# Nanobody variants against a TetR/AcrR family regulator

The starting design is a 126-residue nanobody: AVQLQASGGGFVQPGGSLRLSCAASGHTSTYYAEGWFRQAPGKEREFVSAINLKNGSTFYADSVKGRFTISRDNSKNTVYLQMNSLRAEDTATYYCARWLPAGSLERFSEEYARVWGQGTQVTVSS

Its target is a TetR/AcrR family transcriptional regulator from Actinomycetes: MGKRRYHHGDLRGALLDAAEELVHEHGDAGWSLREASARVGVSPSAAYHHFSSRDALVRALSVRVLSRLGEQMAAAAQAAGPGADARQGLVAAGRAYVRWTLEDPAVARLAFGSGARDRDAAISPHPHEVLDAELDRLVEIGDLSAEARSGAEFAVWAAVHGLAALLADGLMTLDGPEAADLHTKRLVQAVLTGLAQETAPPPGWPAARSAHTERQSKGQSNATANQPRPTSAKGTGTLNQDTRSGTLTPQKPRPPDQ

Structure prediction before any mutation:
Amino acid sequence: MGKRRYHHGDLRGALLDAAEELVHEHGDAGWSLREASARVGVSPSAAYHHFSSRDALVRALSVRVLSRLGEQMAAAAQAAGPGADARQGLVAAGRAYVRWTLEDPAVARLAFGSGARDRDAAISPHPHEVLDAELDRLVEIGDLSAEARSGAEFAVWAAVHGLAALLADGLMTLDGPEAADLHTKRLVQAVLTGLAQETAPPPGWPAARSAHTERQSKGQSNATANQPRPTSAKGTGTLNQDTRSGTLTPQKPRPPDQ
Amino acid sequence: AVQLQASGGGFVQPGGSLRLSCAASGHTSTYYAEGWFRQAPGKEREFVSAINLKNGSTFYADSVKGRFTISRDNSKNTVYLQMNSLRAEDTATYYCARWLPAGSLERFSEEYARVWGQGTQVTVSS
Repeated sequence: MGKRRYHHGDLRGALLDAAEELVHEHGDAGWSLREASARVGVSPSAAYHHFSSRDALVRALSVRVLSRLGEQMAAAAQAAGPGADARQGLVAAGRAYVRWTLEDPAVARLAFGSGARDRDAAISPHPHEVLDAELDRLVEIGDLSAEARSGAEFAVWAAVHGLAALLADGLMTLDGPEAADLHTKRLVQAVLTGLAQETAPPPGWPAARSAHTERQSKGQSNATANQPRPTSAKGTGTLNQDTRSGTLTPQKPRPPDQ
Repeated sequence: AVQLQASGGGFVQPGGSLRLSCAASGHTSTYYAEGWFRQAPGKEREFVSAINLKNGSTFYADSVKGRFTISRDNSKNTVYLQMNSLRAEDTATYYCARWLPAGSLERFSEEYARVWGQGTQVTVSS
């Protein structure tokens, strides 16, 4: 049962819409490219013109969904403004993340799936960049030390993602979205307060990188030549190297079993 | 604190060109978008153009597309606005501003700007 027929030059967008609906209805593993094409009202071969496989469609959907999340997080952080509590931007971004996860847990799980790591360069704005911008601001205003800044994005992300996962999986139950907002604020502030008390990480502190950060530092400088690099000693302006992914390797997805 | 300093304004005849600069100090992060508003006398401020400092994506108001080009030099913490084919209606005070990264023009509204620079005057007159 398809929702609508399309006569248009945006079949790609229609297939993404159909895929997102199918994921919402049936979960990540419960649909096929043929079902997406049927929902749009086109032949499977027309759909294959735009997406060579289900995995290609899933990657494109993940880019769209994560870009939507990044935009929602950034908009929420900016709407919070520079109030008396300098942490309000991160709290607002965290709240957007948690609410986004709860609106469509199946789509959120797909977006964070293991087969998605070669797509990060296309996500704009990336949710991770929103966290980095807010944390860099806290350093600039003295609310977070330069020493504590390293890895802070992962500490905040782990906390917010963990709360979202507990709620989405029903392991934690709250009375409505306002309660989730209060718990998000408490959690983000606890993490930041703890980080603010750090004097220095232990020698040999393990560095962590997301697929986004690693691909950005490798791929963009190869493909676009002449992108400026930071030449000054200020350490926070340009993250290591400005890059776009040009080294993507196709990965075979691991099919889930029924 | 981050400060933005706009420069490069001046007097020019219609059809002429100017290049504005927005230099950032006190801050080197590229996790922002940076760009320009303008305000003509008696009018509200309007968005002109912005660039994502990290990935270089550009955004333009319809009124300037094809005539203005925004670019960045992250090594100098500077964003440039090359203004070609200038018209009398481009006369305004131009302000640079900074936002969190965005995927669409609607986010580059005045109320969402985090940092503002001093204005620089552009006057286009025959």

The nanobody sits on a largely helical, acidic surface. In CDR1, H27, S29, Y31 and Y32 lie along target E129 to E140, while N55 in CDR2 hydrogen-bonds to target S124. CDR3 rests L100 and Y112 around target Q78, and its R107 and R114 form salt bridges with target E71 and E134, respectively. Numbering is sequential along each chain, without an antibody scheme.

All structures and binding outcomes here are computed predictions, not measurements.

## Trial 1: Y31F

Replacing binder Y31 with phenylalanine is expected to reduce affinity sharply. The tyrosine lies against target E129, D132, A133 and D136, and without its hydroxyl the nanobody cannot be placed reliably. This acidic patch may prefer a ring with a polar tip.

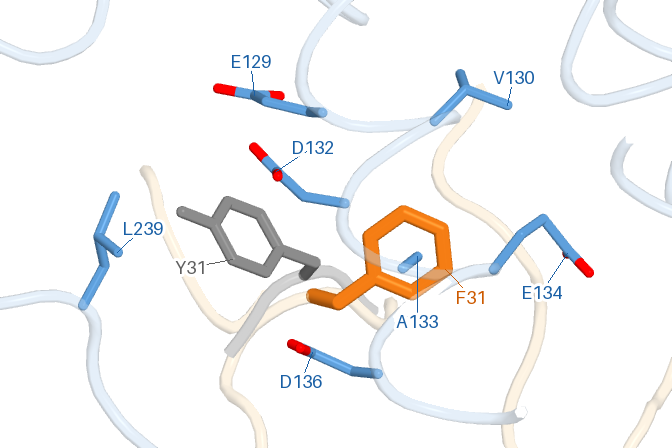
Y31F overlaid on the earlier pose, with the old side chain gray, the new one orange and target residues, including E129, D132, A133 and D136, blue. Each close-up shows one of several predicted models, with close polar atoms joined by dashes; some don't hold up in repeat predictions, and the text doesn't count them.

## Trial 2: Y112N

With Y112N in CDR3, the nanobody is predicted to bind more tightly and becomes the current lead. Tyrosine touches target Q78 and A79; asparagine keeps the Q78 contact and adds a backbone hydrogen bond to it. The pose shifts, and binder L100 loses its own backbone bond to Q78. A smaller residue perhaps lets the loop settle better.

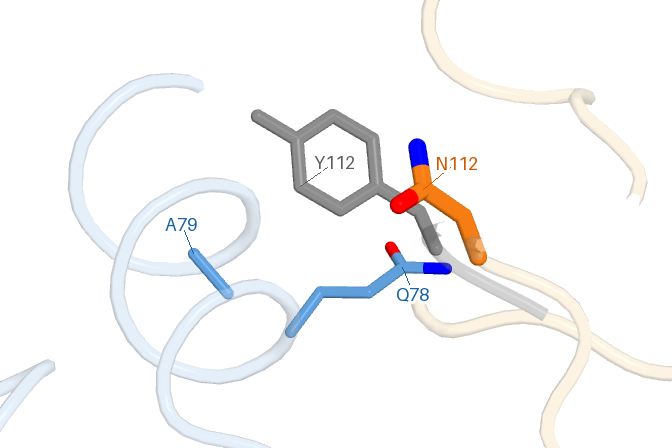
Y112N beside target Q78 and A79.

## Trial 3: K54N and R107M

Together, K54N in CDR2 and R107M in CDR3 are expected to enhance affinity, and both are carried forward. Where lysine only leans on target E129, N54 also hydrogen-bonds to it. In the shifted pose, binder N52 and P101 reach E129 too, and binder S104 bonds to target E71. Methionine keeps only target A75, giving up A74, Q78 and the E71 salt bridge. This trial alone cannot apportion the credit.

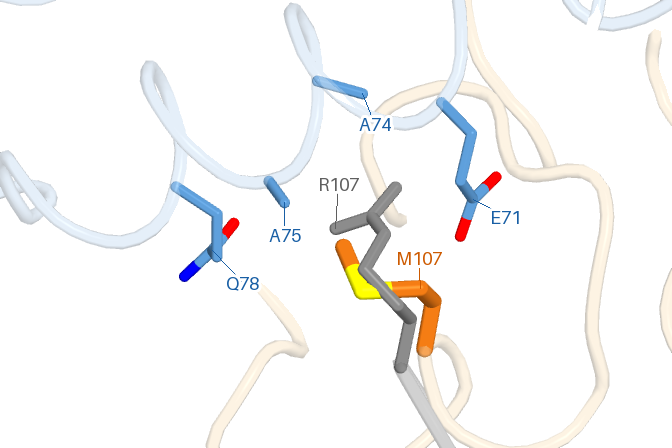
R107M near target E71, A74, A75 and Q78.

## Trial 4: R114S

The CDR3 replacement R114S is predicted to weaken binding greatly and is dropped. Arginine pairs with target E134, and serine yields no dependable pose. The salt bridge seems to outweigh any repulsion from nearby target R137.

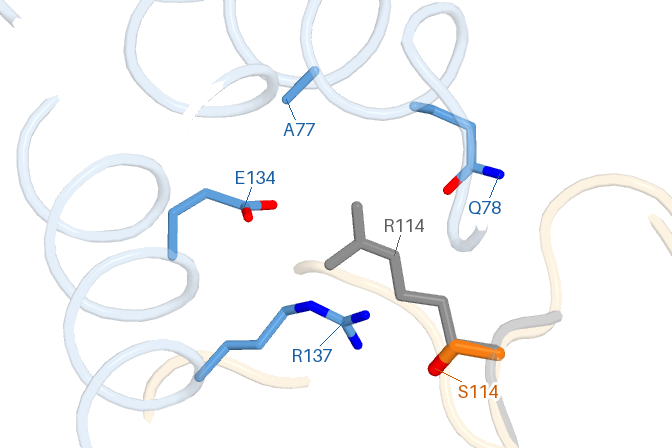
R114S on the earlier pose, near target E134 and R137.

## Trial 5: A102V

Predicted affinity falls steeply with A102V in CDR3, so alanine stays. It only grazes target E71 and P125, and those contacts do not explain why valine leaves the placement uncertain. The loop may not accommodate a branched side chain.

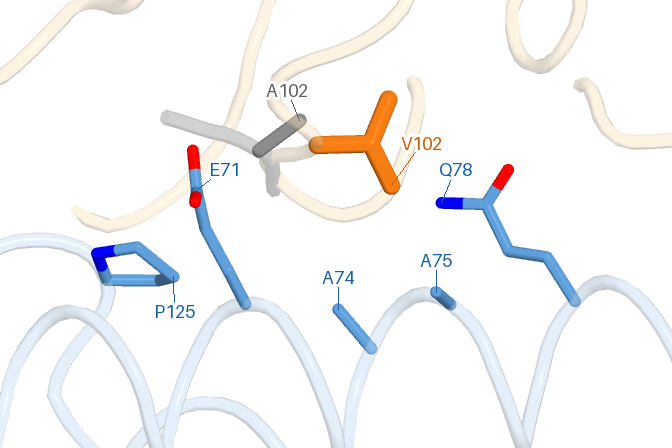
A102V near target E71 and P125.

## Trial 6: Y32N

The Y32N variant in CDR1 is predicted to bind much more weakly and is set aside. Tyrosine covers target A133 and hydrogen-bonds to its backbone. Asparagine, probably too short to do either, gives no convincing complex.

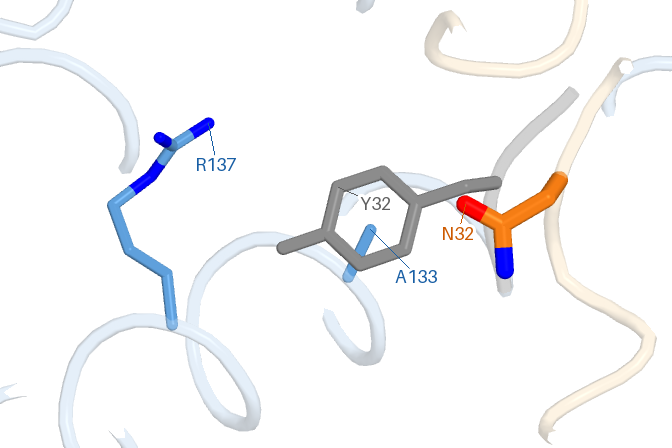
Y32N beside target A133 and R137.

## Trial 7: M107R

M107R restores the CDR3 arginine and is expected to enhance affinity, making this the current lead. Methionine touches only target A75, whereas arginine spans E71, A74 and A75 and remakes the E71 salt bridge. That apparently outweighs losing the binder's P101 contact with target E129 and S104 bond to E71 as the pose moves. Only K54N now separates this design from that of trial 2, so it earns credit of its own.

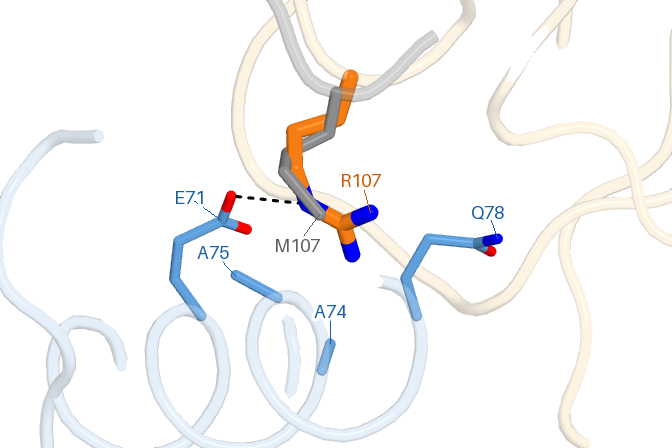
M107R among target E71, A74, A75 and Q78.

## Trial 8: R107Y

A large loss of affinity is predicted for binder R107Y, and the current lead stands. No reliable pose emerges. Tyrosine could in principle cover target A74 and A75, but it offers E71 no positive charge.

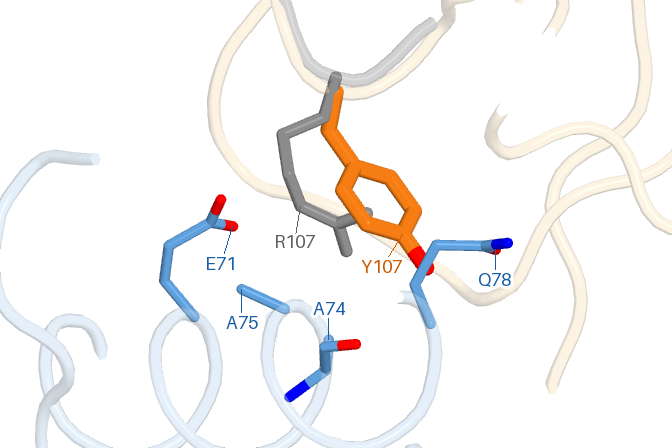
R107Y on the earlier pose, near target E71, A74 and A75.

## Trial 9: N112D

N112D in CDR3 is expected to reduce affinity markedly and is not kept. Asparagine rests against target Q78, yet the similarly sized aspartate gives no settled pose. A negative charge may be unwelcome so near an acidic surface.

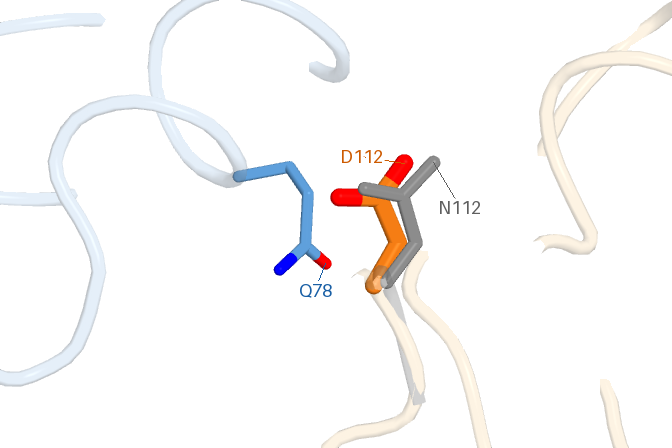
N112D on the earlier pose, beside target Q78.

## Trial 10: A102V and N112Y

Combining A102V and N112Y in CDR3 gives far weaker predicted binding, and neither is retained. Both add bulk, the first near target E71 and P125 and the second at Q78, and the placement becomes uncertain. Each residue fares worse in an earlier comparison, so both may contribute.

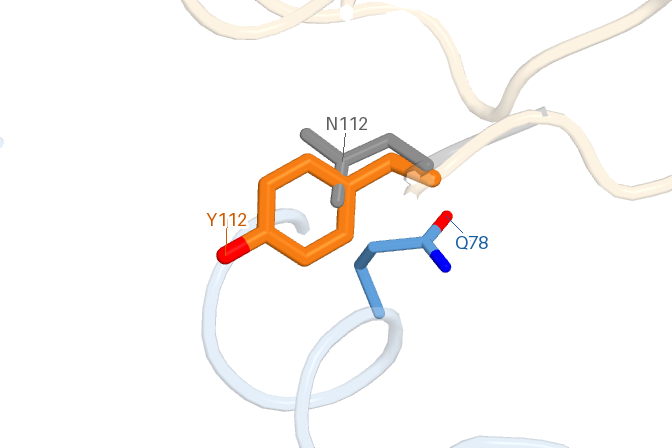
N112Y on the earlier pose, beside target Q78.

## Trial 11: R107D

With R107D, the nanobody is predicted to bind far more weakly, so arginine remains. There is no trustworthy pose, but aspartate would presumably turn the attraction to target E71 into repulsion and cover less of A74 and A75.

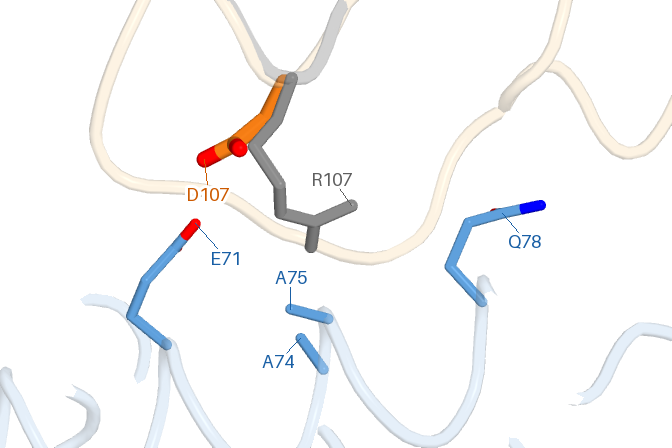
R107D on the earlier pose, near target E71, A74 and A75.

## Trial 12: Y32F

Binder Y32F is expected to reduce affinity substantially and is discarded. The ring remains, yet the nanobody finds no clear seat. Together with Y32N, this suggests that the position needs a hydroxyl held far enough out to reach the backbone of target A133.

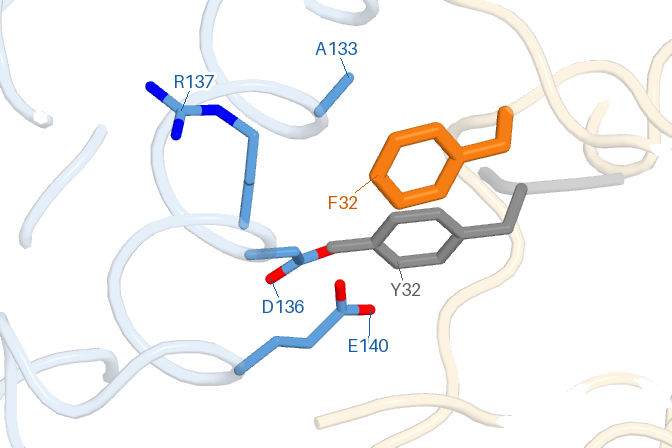
Y32F near target A133, D136, R137 and E140.

## Trial 13: Y31H and R107G

Much weaker binding is predicted for Y31H in CDR1 with R107G in CDR3, leaving the current lead unchanged. Histidine keeps target D132 and A133 but loses E129, and glycine makes no lasting contact. The shifted binder gains a bond from R114 to target Q78, while its N52, L100 and P101 let go of target E129, A77 and P125, respectively. The effects of the two replacements cannot be separated.

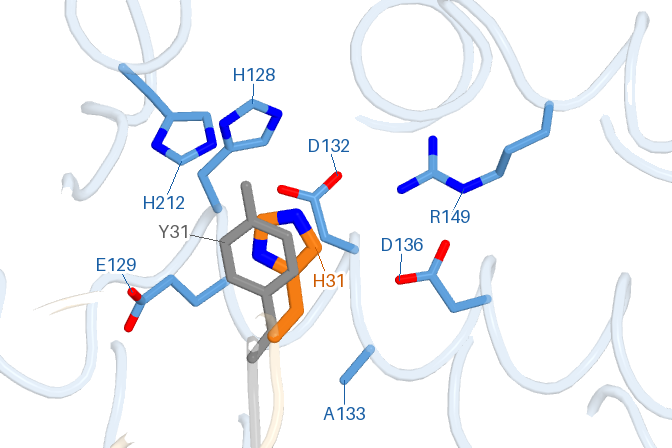
Y31H near target E129, D132, A133 and D136.

## Trial 14: L100V and S104I

The CDR3 pair L100V and S104I is expected to reduce affinity severely and is not adopted. Leucine lies across target A74, A77 and Q78, while serine just brushes E71. Valine may fall short, or isoleucine may crowd the loop; with no credible pose, either could be responsible.

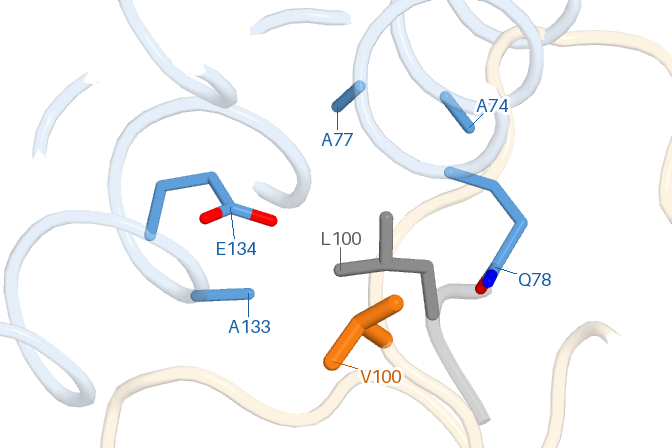
L100V on the earlier pose, near target A74, A77 and Q78.

## Trial 15: H27F and R107Y

A nanobody carrying H27F in CDR1 and R107Y in CDR3 is predicted to bind much more weakly, and the current lead holds. Histidine contacts target D136, V139 and E140, and arginine pairs with E71; the variant cannot be positioned with confidence. R107Y alone is already costly, so this says little about H27F.

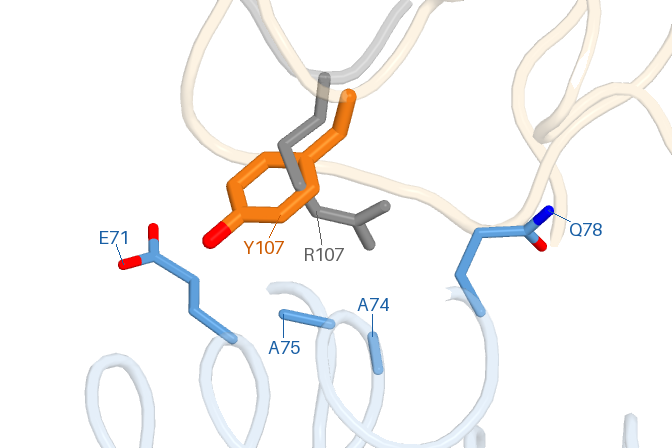
R107Y near target E71, A74, A75 and Q78.

## What this target wants

The best design overall is that of trial 7, which differs from the start by K54N and Y112N: AVQLQASGGGFVQPGGSLRLSCAASGHTSTYYAEGWFRQAPGKEREFVSAINLNNGSTFYADSVKGRFTISRDNSKNTVYLQMNSLRAEDTATYYCARWLPAGSLERFSEENARVWGQGTQVTVSS

It is predicted to bind far more tightly than the start, with moderate confidence in the modelled interface.

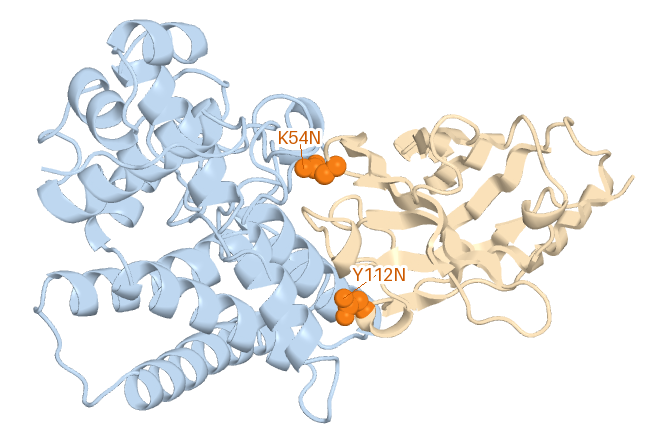
The final complex, with the target pale blue, the binder pale orange and the K54N and Y112N side chains as orange spheres.

The predictions favor a binder that meets this acidic surface with positive charges and hydrogen-bond donors in particular places. In CDR3, that means arginine at 107 and 114, facing target E71 and E134. In CDR1, it means tyrosine at 31 and 32, hydroxyls included, around target A133. Asparagine is preferred to lysine at binder position 54, where it bonds to target E129, and to tyrosine at 112, beside target Q78. Binder L100 and H27 supply packing, though neither is tested alone.

The predictions disfavor acidic residues at binder positions 107 and 112, uncharged replacements for either arginine, phenylalanine in place of either CDR1 tyrosine, and the extra bulk of valine at 102.